# Nanobody substitutions against an FCP1 homology domain

The target is an FCP1 homology domain-containing protein from Bacteroidales; the sequence used here may be one domain of a larger protein.

Target sequence: MSITNAFRNAFERKMEKNWDKIYVLVDIHDTILKACYEHVESYDYFPMAKEALQELSARQDICLILWSSCYPEKLDSYLGKFEHDGIHFDYVNRNPEVVNTSLACFDDKLYFNVGIDDKFGFDADTDWYEVAEVLNQQ

The binder is a 116-residue nanobody, numbered sequentially along its chain rather than by an antibody scheme.

Starting design: EVQLVESGGGQVETGGSLRLSCQASGSTFSRYTMAWFRQRPGKEREFVATITAYGGSTTYGSSVKGRFTISRDNAKSTVYLQMNSLKPEDTAVYYCYADRLLSESWGQGTQVTVSS

Structure prediction before any mutation:
Amino acid sequence: MSITNAFRNAFERKMEKNWDKIYVLVDIHDTILKACYEHVESYDYFPMAKEALQELSARQDICLILWSSCYPEKLDSYLGKFEHDGIHFDYVNRNPEVVNTSLACFDDKLYFNVGIDDKFGFDADTDWYEVAEVLNQQ
Amino acid sequence: EVQLVESGGGQVETGGSLRLSCQASGSTFSRYTMAWFRQRPGKEREFVATITAYGGSTTYGSSVKGRFTISRDNAKSTVYLQMNSLKPEDTAVYYCYADRLLSESWGQGTQVTVSS
């Protein structure tokens, strides 16, 4: 339900299963950056988004995956902006670290533990604060 | 697209060191996440280490943390894996990996063999 619960559950499972890291998907538009106007790149971070993503990027136990349908040119521009701001994504739209098993196939639905996307119910105006708080508790 | 060629594999005794190199060609190297994976005999390919675009962050698999170091030289379009305190369990084919936007690339692999 809440992003706080999603992170707590992921870290609890990580501890229980002795995983090296958790995998976090993050969308760009209406999640990290405010609405993208036609033909204009958006660089307006939602409140606390930059700070929370900087913290996520710095953790050794989090793999951060950009989850976006932007065309490559826009993605390239956004990635340059994020890098300049100290935000580092491990992968874009892929998770090569988790292989298929006899019980699970990730070819069309990549493996992840936490999804940060307004389409998953994330309220970008308020919920980045919750992300920052839960990371501080871990 | 990027093409990847690994080198530096070989035989080494337990406790020894090797440095793997991966030369990239054909695109803007600094903008790629670079990684090393390995496939041990009879096992699935597994994660070893990553270094994000521009070298901003690194992470390691638990079995190699503290012994292996990933680094990159963006001017030479090269990523390295320094492997120290090698164990027989590190015997594997090591693959270089590059990830950017709509594409990913894998090298052909280099064999590392650690003898007892």

The site combines a helical face, running from target P72 to E83, with a long loop from H88 to V99. Target D20, K21 and the stretch from L56 to I62 lie along one edge. Initially, the nanobody's CDR1 reaches D76 and D90, CDR2 sits by E83, H88 and Q60, and CDR3 spans P72 and R94, while framework residues cover P96, E97 and V99.

All structures and effects on binding described here are computed, and none has been tested by experiment. Each mutant is built on the running best and compared with it.

## S57K

S57K, in CDR2, gives a better predicted binder than the starting design. The serine only rests against target H88. Lysine keeps that contact, forms a salt bridge with target D90, and hydrogen-bonds to the backbone of the target's own S57, R59 and I62. Its long, positively charged side chain probably suits this cluster of oxygen atoms. Binder T59 loses its packing with target Q60, but the mutant becomes the running best.

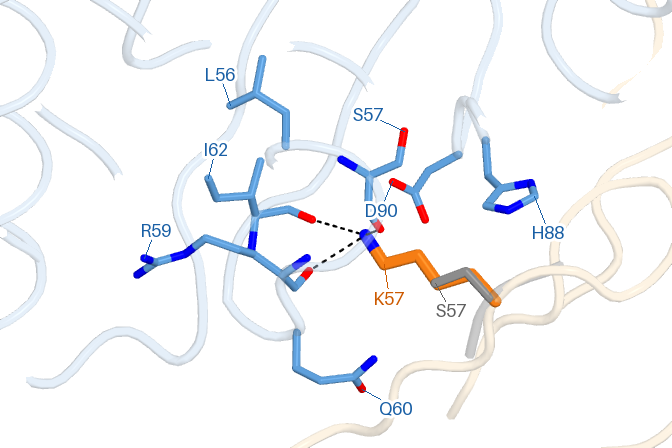
S57K near target S57, R59, I62, H88 and D90, with the old side chain gray, the new one orange and target residues blue. The close-ups each come from a single predicted structure, whose polar contacts are dashed; some don't hold up in repeat predictions, and the text doesn't count them.

## A53S

With A53S, also in CDR2, predicted binding is essentially unchanged. Alanine only grazes target E83, whereas serine hydrogen-bonds to it; elsewhere, framework E44 loses contact with target V99. The new bond may do little more than replace one with water. Alanine stays.

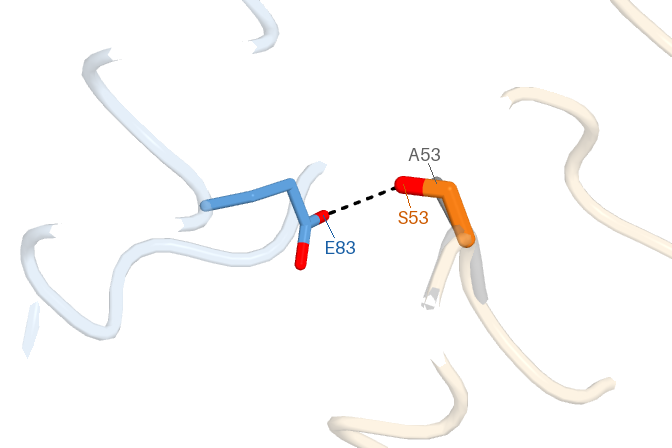
A53S beside target E83.

## D99S

The CDR3 substitution D99S produces a better predicted binder. Aspartate lies against target Y91, hydrogen-bonds to the V92 backbone and forms a salt bridge with R94. Serine retains just a hydrogen bond to R94, so the contacts alone do not explain the gain. One possibility is that a small neutral group costs less to bury than a carboxylate. S99 is carried forward.

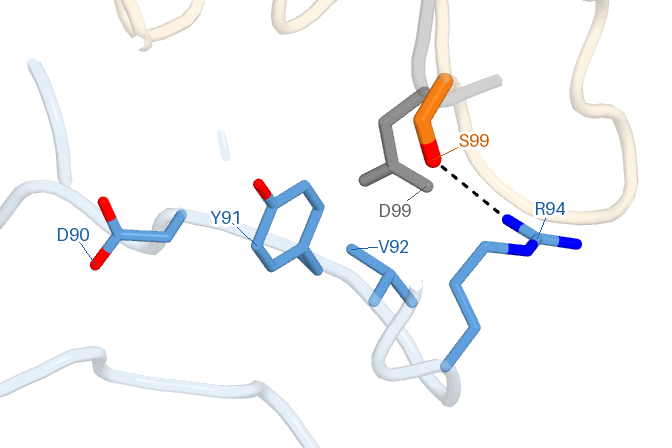
D99S with target Y91, V92 and R94.

## K57L/T58K/S99Q/S103Y

Combining K57L/T58K in CDR2 with S99Q/S103Y in CDR3 makes a far poorer predicted binder. L57 still touches target H88 but cannot make lysine's salt bridge or hydrogen bonds. K58 preserves the backbone bond to target Q60. Q99 trades the hydrogen bond to target R94 for contact with Y91, V92 and R94 and a bond to the V92 backbone. Binder positions 101 and 103 both lose backbone bonds to R94. Removing K57 is a plausible cause, though this mutant cannot isolate it. The set is dropped.

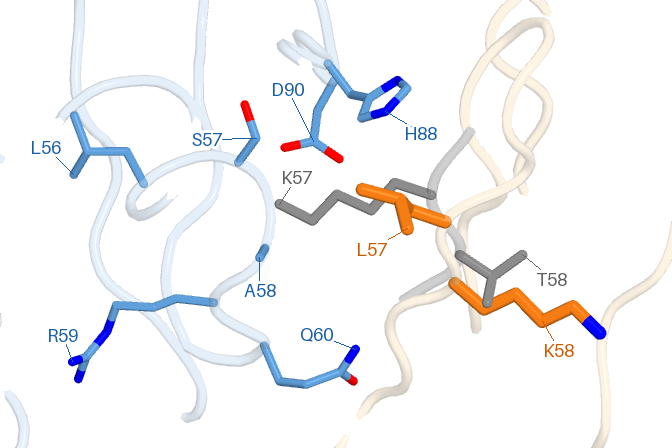
K57L/T58K near target S57, R59, Q60, H88 and D90.

## R31K

R31K, in CDR1, is neither a better nor a poorer predicted binder. Both side chains form a salt bridge with target D76, suggesting that either positive group serves. The running best keeps arginine.

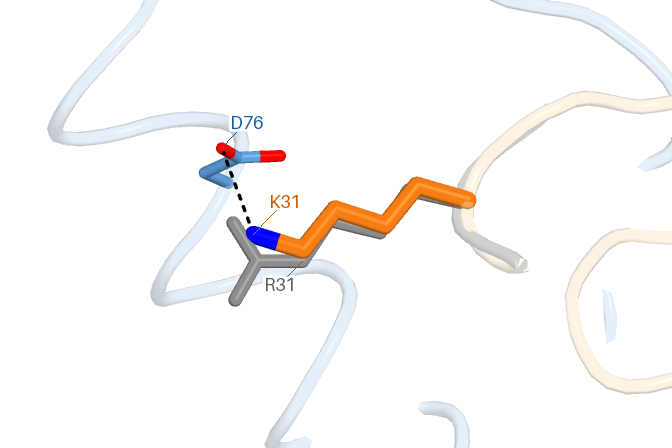
R31K opposite target D76.

## S103Y

On its own, S103Y leaves predicted binding about level. Serine's backbone hydrogen bond to target R94 disappears, and tyrosine only brushes that residue. This CDR3 bond therefore seems dispensable, but the substitution is not adopted.

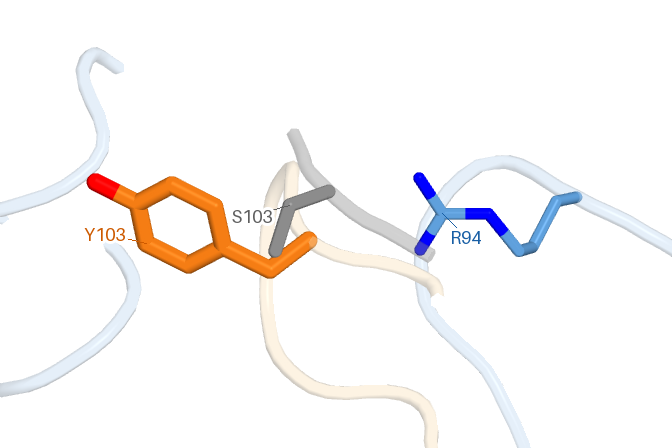
S103Y next to target R94.

## R31F/G56R/S99L/S103A

The mutant R31F/G56R/S99L/S103A, which alters all three CDRs, is a much poorer predicted binder. F31 gives up the salt bridge to target D76, L99 replaces a hydrogen bond to R94 with simple contact, and A103 loses its backbone bond to R94. R56 gains a salt bridge with target E83 and lies against H88, but binder T52 and K57 lose contact with that histidine, as does F37 with target E97. The new charge pair does not rescue the combination, which is discarded without any one substitution being clearly to blame.

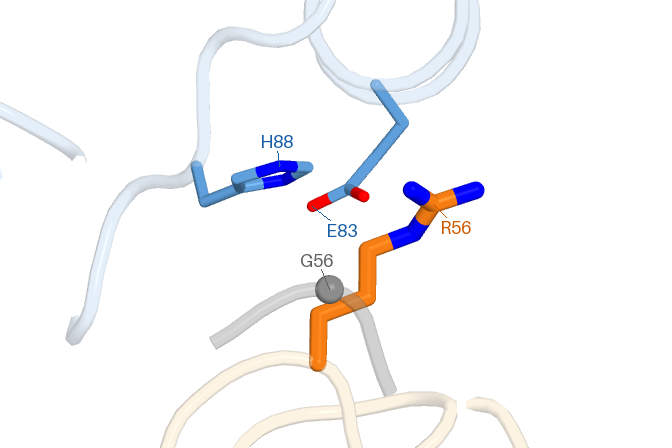
G56R with target E83 and H88.

## G56S

G56S, in CDR2, makes no real difference to predicted binding. Glycine scarcely reaches target E83 and H88, while serine hydrogen-bonds to the first and touches the second. Binder T59 gains a bond to target K21, and T52 loses contact with H88. These changes may offset one another, and glycine remains.

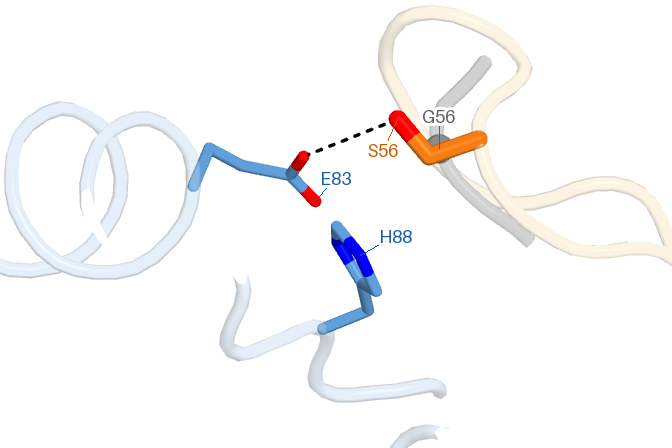
G56S alongside target E83 and H88.

## Y54V

A far poorer predicted binder results from Y54V in CDR2. Valine still meets target E83, as tyrosine does, and also touches H88. However, the pose shifts: binder T52 and K57 lose H88, and K57 loses its packing with target S57. New contacts elsewhere, including a salt bridge from binder K65 to target D20, do not compensate. Tyrosine may help seat CDR2, and it is retained.

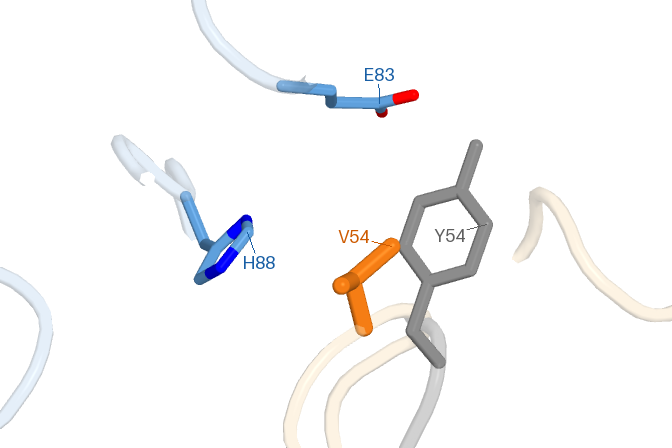
Y54V near target E83 and H88, with the old binder laid onto the new pose.

## Y54F

Y54F yields a poorer predicted binder, though the drop is smaller than with valine. The ring still lies against target E83, but binder T52 loses H88, and L101 and L102 lose target P72. Together, the substitutions at this position suggest that both ring and hydroxyl matter, although no hydrogen bond accounts for the hydroxyl's role. Y54 stays.

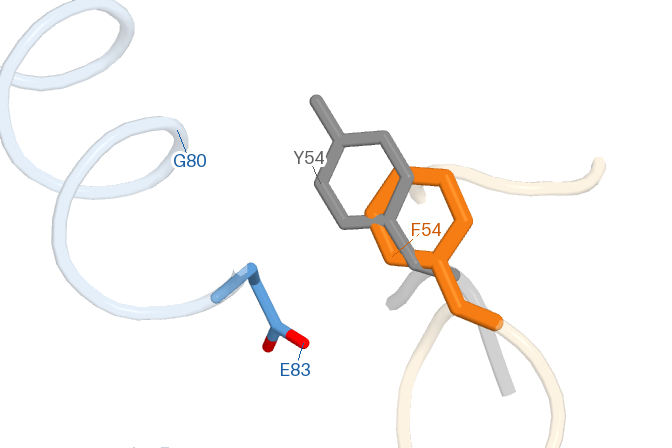
Y54F beside target G80 and E83.

## L101I

L101I, in CDR3, is a better predicted binder. Leucine contacts target P72 and L75; isoleucine extends this to D76, L79 and V92. Branching closer to the backbone probably fits this largely hydrophobic patch more snugly. Binder positions 101 and 102 lose backbone bonds to target R94 while R100 gains one, and Y97 loses contact with target Y91. This mutant is the new running best.

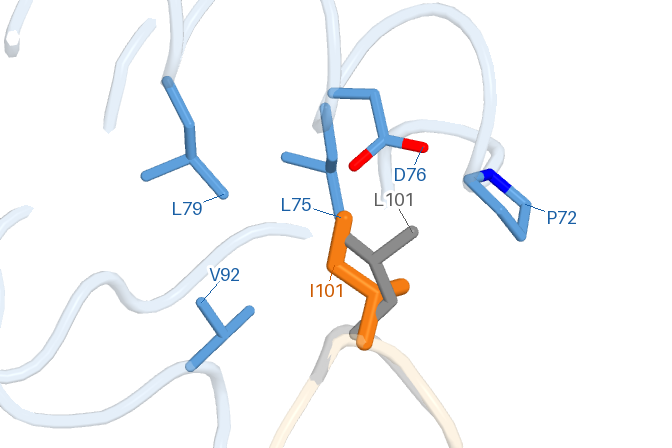
L101I among target P72, L75, D76, L79 and V92.

## G56D

Introducing G56D makes a much poorer predicted binder. Unlike glycine, aspartate hydrogen-bonds to target H88 and rests against it, but it also puts negative charge close to target E83. Binder K57 loses contact with H88, although T59 and S99 gain contacts. Since neutral serine is tolerated here, charge repulsion is the likely problem. Glycine is kept.

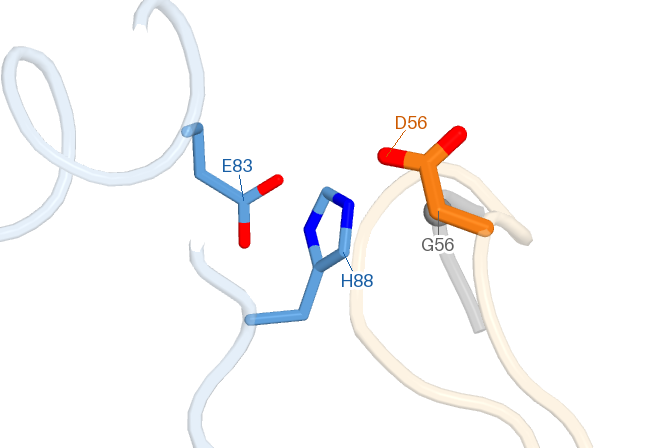
G56D with target E83 and H88.

## T52I/Y97M/R100W/L102I

Together, T52I in CDR2 and Y97M/R100W/L102I in CDR3 give a far poorer predicted binder. I52 keeps contact with target H88 and D90, and M97 with P96. W100 lies against target D76 and L79 but loses arginine's salt bridge to D76 and the backbone bond to R94. I102 exchanges contact with P72 for a backbone bond to R94. Binder K57 also loses its packing, and S62 a hydrogen bond to target D20. Lost polar pairing may contribute, but the effects cannot be separated, and none of the substitutions is kept.

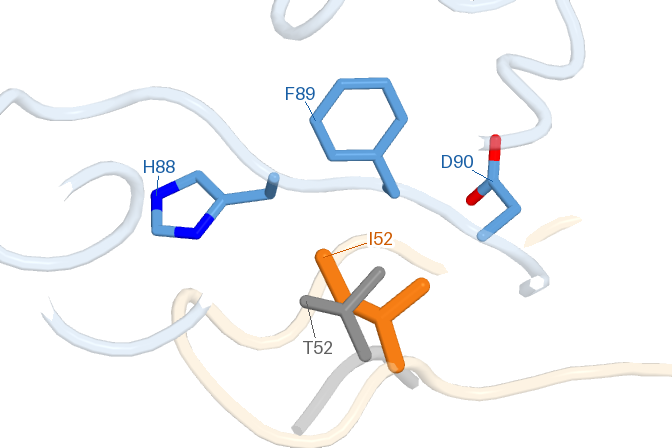
T52I near target H88, F89 and D90.

## T33F/I101W/S103P/E104R

With T33F in CDR1 and I101W/S103P/E104R in CDR3, the nanobody is a far poorer predicted binder. No reliable pose emerges, so the new contacts are unknown. In the running best, T33 sits against target D90 and Y91, I101 fills the patch around L75, and S103 and E104 engage R94. Large rings could crowd the first two sites, proline could distort the loop, and arginine could repel R94. These remain guesses, and the mutant is set aside.

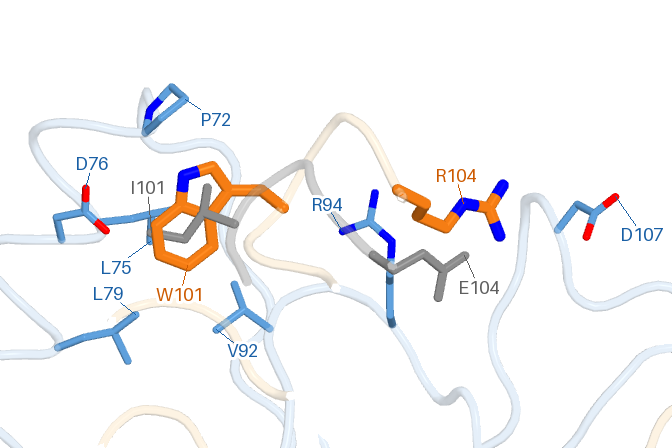
I101W/E104R with target P72, L75, L79, V92, R94 and D107.

## R31K/A53M/T58K/S103Y

The combination R31K/A53M/T58K/S103Y, spread across all three CDRs, is a better predicted binder. K31 keeps the salt bridge to target D76, and K58 the backbone bond to Q60. M53 settles against target E83, which alanine hardly reaches, while Y103 gives up the backbone bond to R94. Elsewhere, binder G56 gains a backbone bond to target H88, Y97 regains Y91, and I101 recovers its backbone bond to R94 but loses V92.

R31K and S103Y are each neutral on an earlier background, which makes methionine's added contact a tempting explanation. Neither A53M nor T58K is tested alone, however, so the credit belongs to the set, which is carried forward whole.

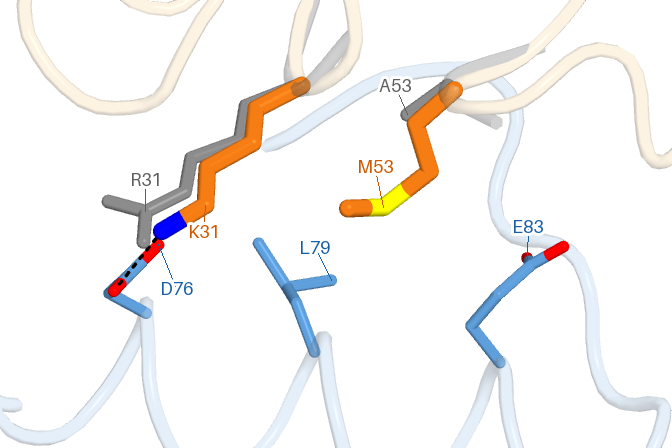
R31K/A53M near target D76, L79 and E83.

## T33S

Shortening a CDR1 side chain with T33S gives a poorer predicted binder. Serine keeps the hydrogen bond to the target D90 backbone but loses contact with Y91, even as binder T52 regains H88. Threonine's methyl group probably supplies useful packing against the aromatic ring, and T33 is retained.

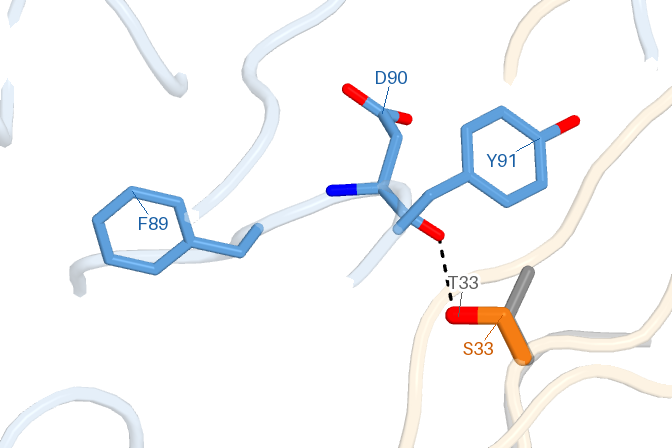
T33S with target F89, D90 and Y91.

## The final design

The best design overall carries R31K/A53M/S57K/T58K/D99S/L101I/S103Y. It is a far better predicted binder than the starting nanobody, and its interface is modeled with confidence.

Final design: EVQLVESGGGQVETGGSLRLSCQASGSTFSKYTMAWFRQRPGKEREFVATITMYGGKKTYGSSVKGRFTISRDNAKSTVYLQMNSLKPEDTAVYYCYASRILYESWGQGTQVTVSS

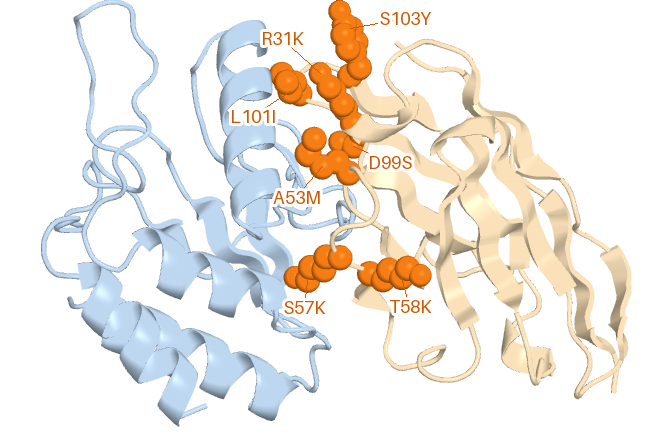
The whole final complex, with the target pale blue, the binder pale orange and side chains that differ from the start as orange spheres.

## What this target wants from a binder

The predictions favor positive charge facing the target's acidic residues: lysine at binder position 57 for D90 and the nearby backbone, and lysine or arginine at 31 for D76, which R100 also engages. Around target R94, they favor serine over aspartate at 99, with E104 supplying a salt bridge and CDR3 providing backbone bonds. Position 103 accepts serine or tyrosine.

Shape appears to matter as well. The models prefer isoleucine at 101 against target P72, L75 and L79, threonine at 33 against Y91, and tyrosine at 54 against E83, with methionine at 53 fitting alongside. Framework F37, E44 and F47 cover target P96 to V99 in the final model, though their importance is not probed.

The predictions argue against negative charge at 56, where glycine or serine will do, and against trimming T33 or Y54. They also disfavor the combinations that exchange charged anchors for hydrophobic residues. An added hydrogen bond or salt bridge does not by itself ensure better predicted binding, so judge each substitution by what happens across the whole interface.